Engineer: The target is an HPt domain-containing protein from Tulasnella sp. JGI-2019a.

Target sequence: MIENYYVQVGQTFKEMKEALVRKDLGKLSILGYSVMGTSATLGVTNVQATCEKIQLNGHLKEDDGRGDLDEDGALERIELPVERVYGEFDEAKKWFDRFYARDVPVCA

Starting minibinder: QSAKEIIDILLENQDILLDADEETVEEFFDKLYEEAPDKPELISRLKKGLKVARKLHRKFKNQ

Backbone model:
Amino acid sequence: MIENYYVQVGQTFKEMKEALVRKDLGKLSILGYSVMGTSATLGVTNVQATCEKIQLNGHLKEDDGRGDLDEDGALERIELPVERVYGEFDEAKKWFDRFYARDVPVCA
Amino acid sequence: QSAKEIIDILLENQDILLDADEETVEEFFDKLYEEAPDKPELISRLKKGLKVARKLHRKFKNQ
């Protein structure tokens, strides 16, 4: 299941880039929400926080949720978190892979 | 139960737990504590994480 998390999140990021090319802010908000929830559950805080920004910007909100954006403002602002989230995920994956490889199942 | 197995069980049930009432969530985690009494800290962290995810889920639905 944790491996399914890696695959599903990777697919979601590809969909985010495609949605950004199409300027589909609604899709970006939905995709950001999806990864945010699973990342929160697993404690992947950097990915969770970045996906929250994607969800907010896609819903025409500033990064803190306080201000409203028009569509052009949201499209300009959402580019950075979409670019950053893949690198943050890649770093989290390396951490889990390294941790998991060193802590191969305790004897049972 | 290994840590991987506990995480897998939680993720397999996450969609249901996001919409479930508090009693159902408490019963789910009580079962995890019973089945893995040697890993209470992991289960506690996962329970806290799920509570964050449930709060975010409710916020999204109210948009």

Analyst: Every structure and binding effect here is computed rather than measured.

Engineer: With alanine in place of the binder's Gly49, would it hold the target more firmly?

Analyst: No, less firmly, the prediction says. Gly49, in helix 3, grazes the target's Ala40 and Thr41, and with alanine no reliable binding pose emerges. There may be little room for a methyl group.

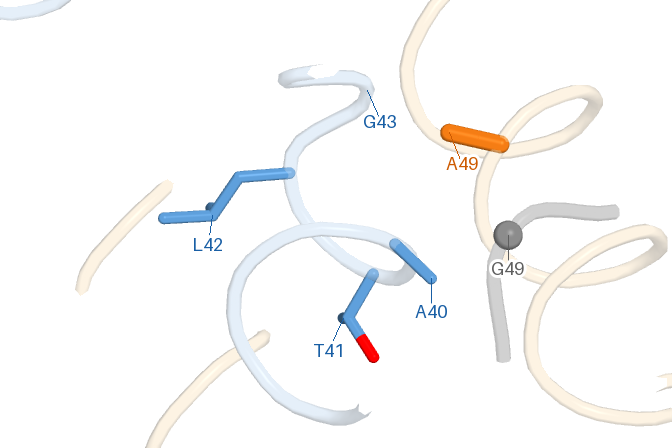
Alanine in place of Gly49 near the target's Ala40 and Thr41, with the old side chain gray, the new one orange and target residues blue. The close-ups each come from a single predicted structure, whose polar contacts are dashed; the text counts only contacts that most of the models share.

Engineer: Does tryptophan in place of Leu56 make a weaker or stronger partner?

Analyst: Weaker, as modelled. This helix 3 leucine rests against the target's Met36, while the variant has no convincing pose. The double ring may be too bulky.

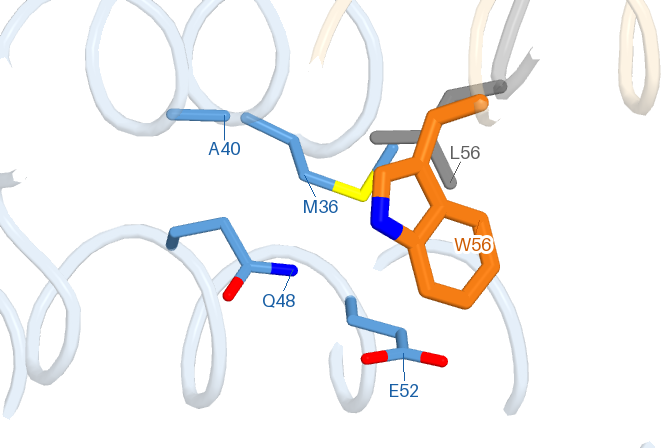
Tryptophan in place of Leu56, with the target's Met36 and Gln48.

Engineer: I only have budget for variants that improve binding. Does phenylalanine in place of Leu46 qualify?

Analyst: It doesn't; predicted binding goes down. Leu46, also in helix 3, only brushes the target's Thr41. With the larger ring, perhaps a poor fit, the binder cannot be placed with confidence.

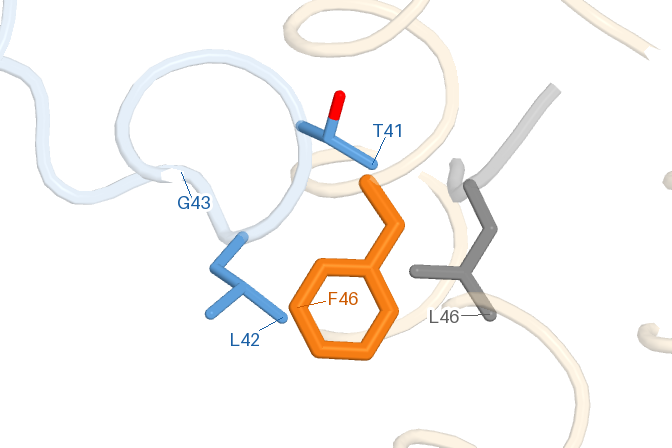
Phenylalanine in place of Leu46, with the target's Thr41 and Leu42.

Engineer: What happens to binding with tyrosine in place of Phe60?

Analyst: It improves greatly in the prediction, and this becomes the running best. Phe60, late in helix 3, lies against the target's Tyr33 and Gln55. Tyrosine keeps both, adds the target's Met36, Glu52 and Leu56, and hydrogen-bonds to Glu52. Its hydroxyl probably anchors the ring by pairing with that carboxylate.

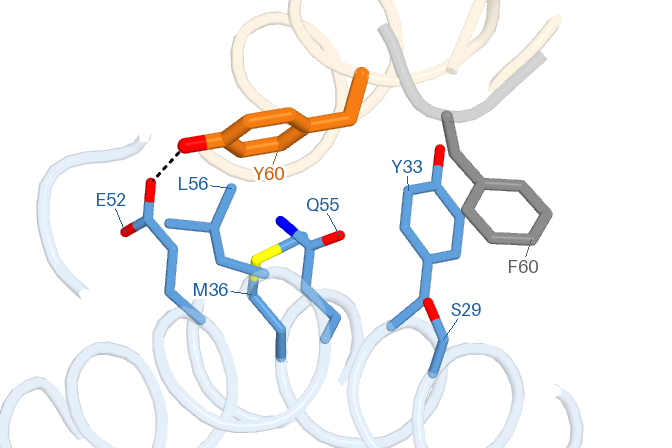
Tyrosine in place of Phe60, with the target's Tyr33, Met36, Glu52, Gln55 and Leu56.

Engineer: True or false: with asparagine in place of Leu11 and phenylalanine in place of Gln14, binding falls below the running best.

Analyst: True, far below, by prediction. In helix 1, Leu11 contacts the target's Leu42, and Gln14 hydrogen-bonds to its Thr38 and Thr41. The variant finds no dependable pose. Losing either the hydrophobic contact or the hydrogen bonds could be responsible.

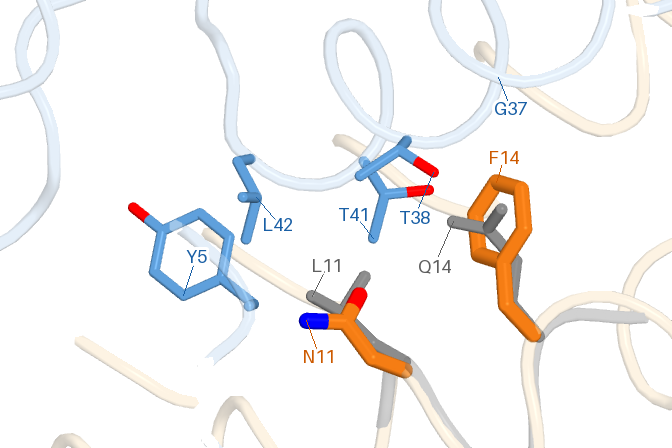
Asparagine in place of Leu11 and phenylalanine in place of Gln14, overlaid on the earlier pose near the target's Thr38, Thr41 and Leu42.

Engineer: Would proline in place of Val52 give a firmer hold?

Analyst: No, a much looser one is predicted. Val52 sits against the target's Ala40; proline makes no lasting contact, and the binder's Ala53 meets Ala40 instead. Proline lacks a backbone amide hydrogen and probably distorts helix 3.

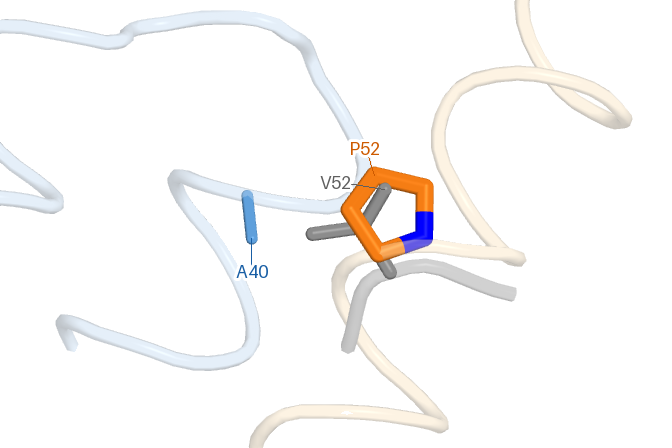
Proline in place of Val52, with the target's Ala40.

Engineer: Is the variant with serine in place of Leu46 weaker or stronger?

Analyst: Weaker, it appears from the model. In the running best, Leu46 packs against the target's Leu42, whereas serine merely skims its Thr41. Since phenylalanine also loses, a medium-sized hydrophobic side chain seems to fit best.

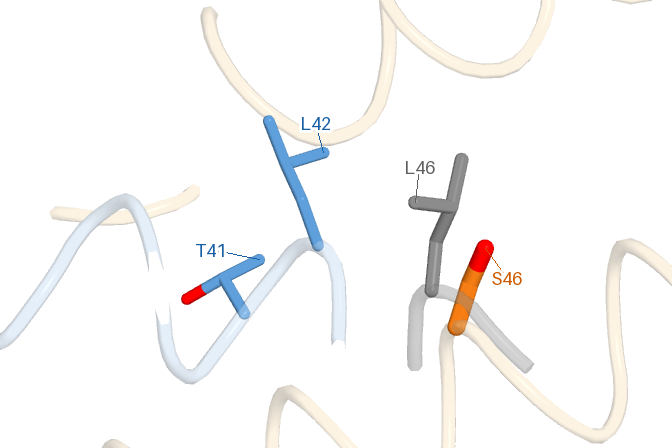
Serine in place of Leu46, with the target's Thr41 and Leu42.

Engineer: Do arginine in place of Lys4 and methionine in place of Leu56 earn a share of my budget?

Analyst: They don't; computed binding drops. In helix 1, lysine grazes the target's Glu3 and Tyr100, and arginine its Met1, Ile2 and Tyr100. Methionine keeps leucine's contacts with the target's Met36 and Gln48. The binder's Ala3 loses the target's Tyr100, but neither edit can be singled out.

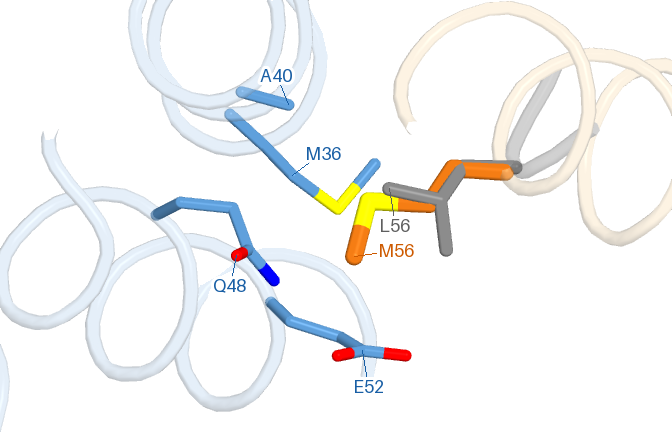
Methionine in place of Leu56, with the target's Met36 and Gln48.

Engineer: What if we go with histidine in place of Arg45?

Analyst: Predicted binding gets much weaker. Arg45, in helix 3, has no stable target contact. Histidine hydrogen-bonds to the backbone of the target's Leu42 and meets its Gly43 and Trp95, while the binder's Lys4 gains a salt bridge to the target's Glu3. These gains don't explain the loss.

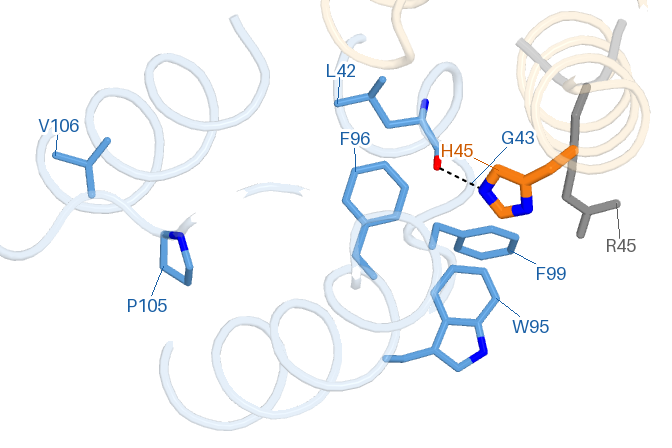
Histidine in place of Arg45, with the target's Leu42, Gly43 and Trp95.

Engineer: True or false: lysine in place of Asp8, with leucine in place of His57, binds less well than the running best.

Analyst: True, far less well in the model. Asp8, in helix 1, has no consistent contact in the running best, while lysine reaches the target's Met1. His57, in helix 3, hydrogen-bonds to the target's Tyr33; leucine bonds to it through the backbone and lies against it and neighbouring Gly37. Losing the polar ring may matter, but so may the charge reversal.

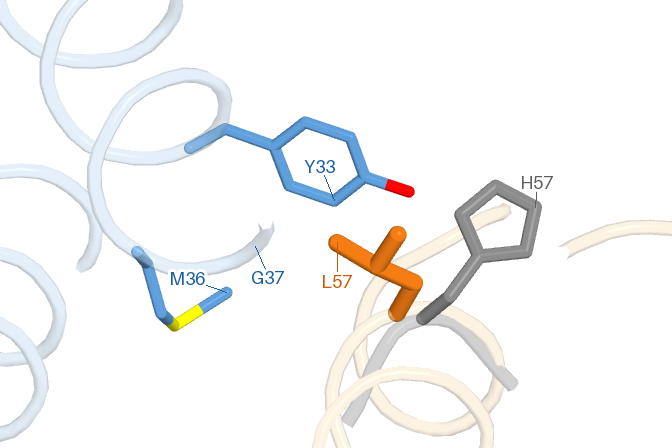
Leucine in place of His57, with the target's Tyr33 and Gly37.

Engineer: Would glutamine in place of Glu41 and proline in place of Leu56 tighten the grip?

Analyst: No, the predicted grip is far weaker. Glu41, in helix 3, has no regular target partner, while Leu56 contacts the target's Met36 and Gln48. No trustworthy pose remains. Proline within a helix is the likelier cause, though it isn't tested alone.

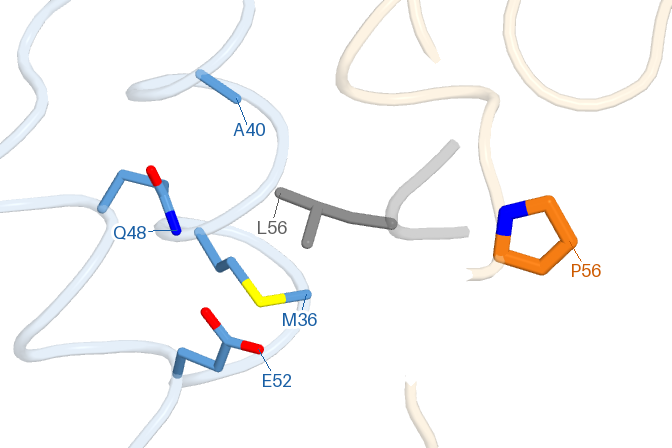
Proline in place of Leu56, overlaid on the earlier pose near the target's Met36 and Gln48.

Engineer: Weaker or stronger with tyrosine in place of Lys4?

Analyst: Apparently neither, by prediction, so the running best stands. Lysine hardly reaches the target's Glu3 and Tyr100. Tyrosine lies against its Ile2, Tyr100 and Ala101 and hydrogen-bonds to the Ala101 backbone, yet the extra contact brings no evident benefit.

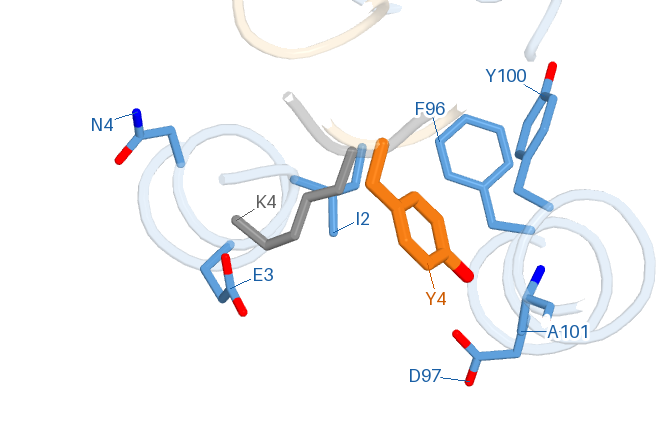
Tyrosine in place of Lys4, with the target's Ile2, Tyr100 and Ala101.

Engineer: Does methionine in place of Gln14 qualify for my budget?

Analyst: It doesn't; predicted binding is flat. Glutamine's hydrogen bonds to the target's Thr38 and Thr41 give way to packing against both and its Gly37, which seems an even trade.

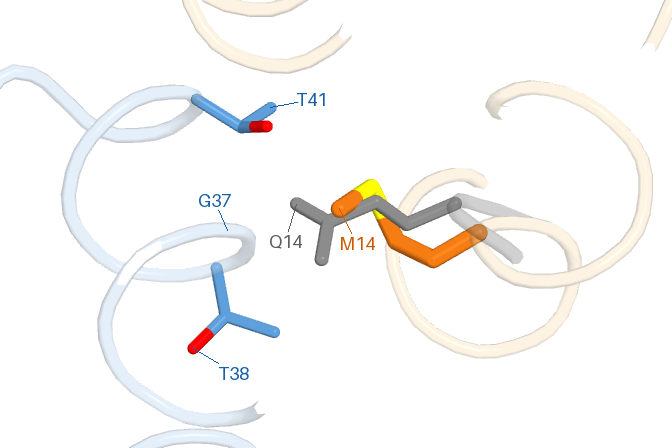
Methionine in place of Gln14, with the target's Gly37, Thr38 and Thr41.

Engineer: What happens with isoleucine in place of Gln14?

Analyst: Nothing really; computed binding is roughly unchanged, and glutamine stays. Isoleucine also swaps the hydrogen bonds for packing against the target's Thr38 and Thr41. Threonine has both a methyl and a hydroxyl, which may explain why either kind of contact serves.

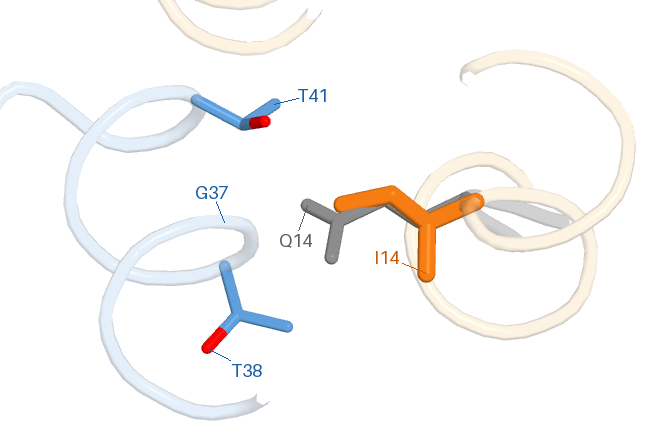
Isoleucine in place of Gln14, with the target's Thr38 and Thr41.

Engineer: True or false: phenylalanine in place of Leu11, plus alanine in place of Gly49, weakens binding.

Analyst: True, and severely, in the prediction. Phenylalanine keeps the target's Leu42 and adds its Met1, Tyr5 and Thr38, while alanine skims the target from Ala40 to Gly43. But the binder's Ala3, Leu56 and His57 lose their links to the target's Tyr100, Met36 and Tyr33, respectively. Added bulk may shift the binder. Alanine already hurts alone, so phenylalanine's share is unclear.

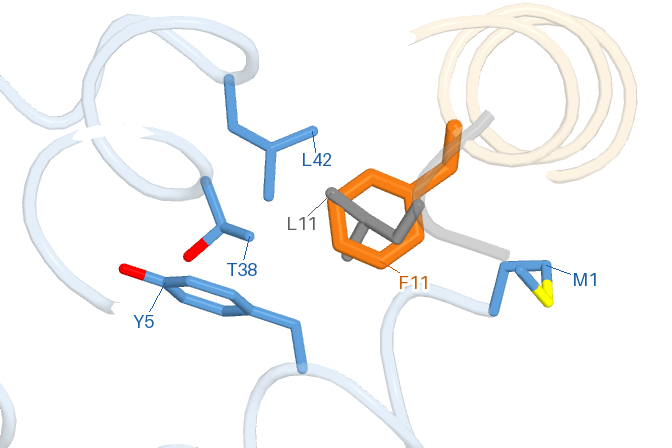
Phenylalanine in place of Leu11, with the target's Met1, Tyr5, Thr38 and Leu42.

Engineer: Would the binder hold on more firmly with aspartate in place of Gln14?

Analyst: No, far less firmly, as modelled. Aspartate loses the hydrogen bonds to the target's Thr38 and Thr41 and scarcely reaches either. Short and charged, it probably can't compensate by packing as methionine and isoleucine do.

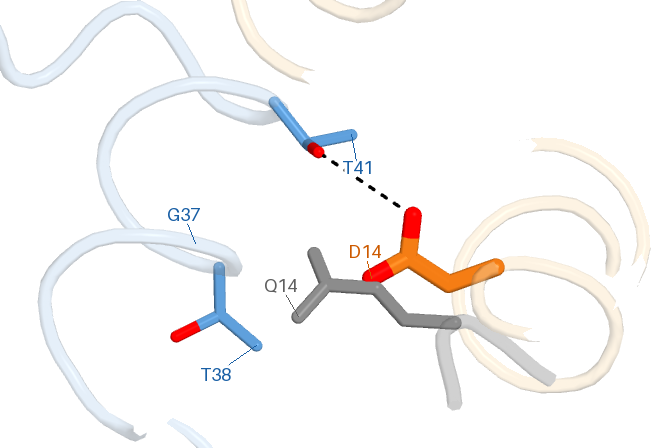
Aspartate in place of Gln14, with the target's Thr38 and Thr41.

Engineer: Do serine in place of Gln1 and arginine in place of Glu41 make a weaker or stronger partner?

Analyst: Stronger, the prediction suggests, and both edits enter the running best. Neither glutamine nor serine at the binder's loose tip holds the target. Unlike glutamate, arginine brushes the target's Asp103, though the binder's Ala3 loses the target's Tyr100. Charge attraction could help, but the contact is faint and neither edit is isolated.

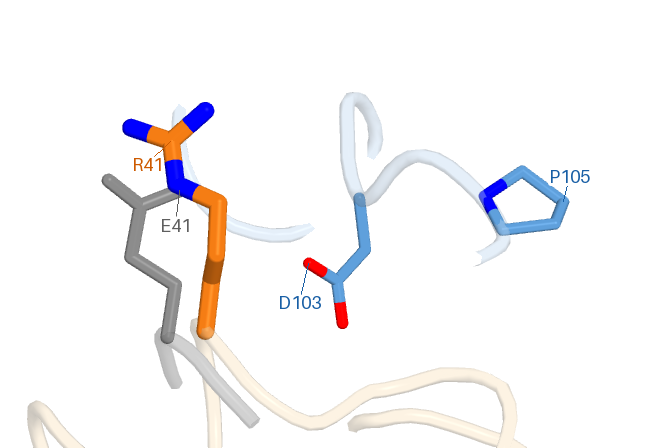
Arginine in place of Glu41, with the target's Asp103 and Pro105.

Engineer: Are methionine in place of Lys4 and arginine in place of Leu11 worth my budget?

Analyst: They aren't; predicted binding falls sharply. Methionine reaches the target's Tyr100, where lysine now has no steady contact. Arginine abandons leucine's partners, the target's Thr38 and Leu42, to touch its Asn4 and hydrogen-bond to its Gln8. The binder's Gln14 also trades its bond to the target's Thr38 for one to the Gly37 backbone. I suspect the lost hydrophobic packing, though the edits come together.

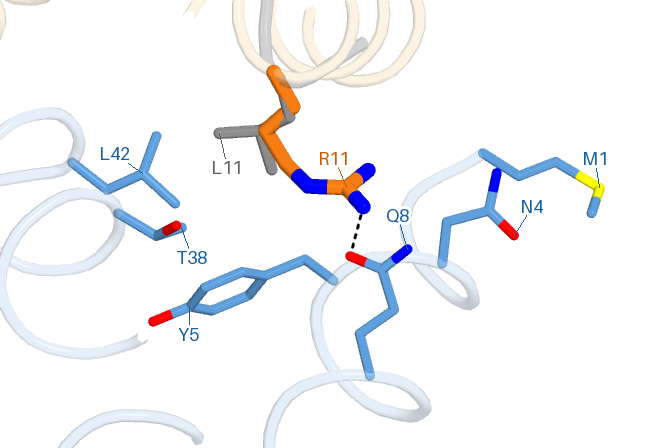
Arginine in place of Leu11, with the target's Asn4, Gln8, Thr38 and Leu42.

Engineer: What happens to binding with histidine in place of Gln14?

Analyst: It improves in the prediction, giving a new running best. Histidine gives up the hydrogen bond to the target's Thr38 but keeps one to Thr41, and packs against both and Gly37. Combining the two kinds of contact may be its advantage. The binder's His57 backbone and Gln63 also gain hydrogen bonds to the target's Tyr33 and His59, respectively.

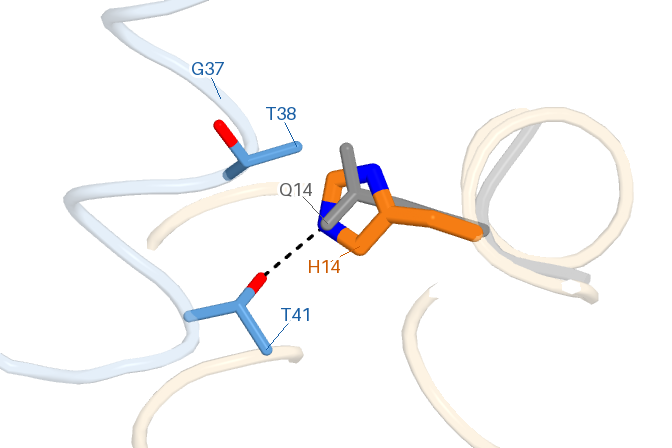
Histidine in place of Gln14, with the target's Gly37, Thr38 and Thr41.

Engineer: Which design is best overall?

Analyst: That last variant, carrying Ser1, His14, Arg41 and Tyr60. It is predicted to bind far better than the start, with a confidently modelled interface.

Final sequence: SSAKEIIDILLENHDILLDADEETVEEFFDKLYEEAPDKPRLISRLKKGLKVARKLHRKYKNQ

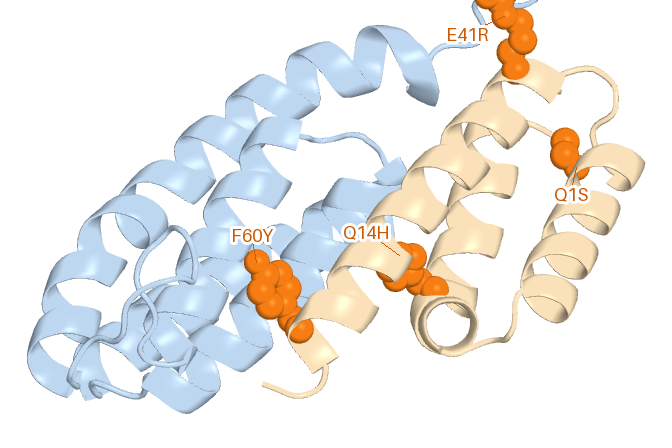
The final complex, with the target pale blue, the binder pale orange and side chains that differ from the start as orange spheres.

Engineer: So what does this target want from a binder?

Analyst: In helix 3, the predictions favor tyrosine at binder position 60, packing around the target's Tyr33 and Met36 and bonding to its Glu52. They support keeping Leu56 against the target's Met36 and, less certainly, His57 against its Tyr33, with a medium-sized hydrophobic residue at 46 and glycine at 49.

In helix 1, they favor hydrophobic Ile7 and Leu11 against the target's Leu42, and a side chain at 14 that both packs and hydrogen-bonds at the target's Thr38 and Thr41, as histidine does. Ser1 and Arg41 are supported only as a pair.

They argue against proline in helix 3, tryptophan at 56, histidine at 45, aspartate at 14 and, tentatively, polar residues at 11. Extra contacts alone, as binder positions 4 and 45 show, need not improve predicted binding.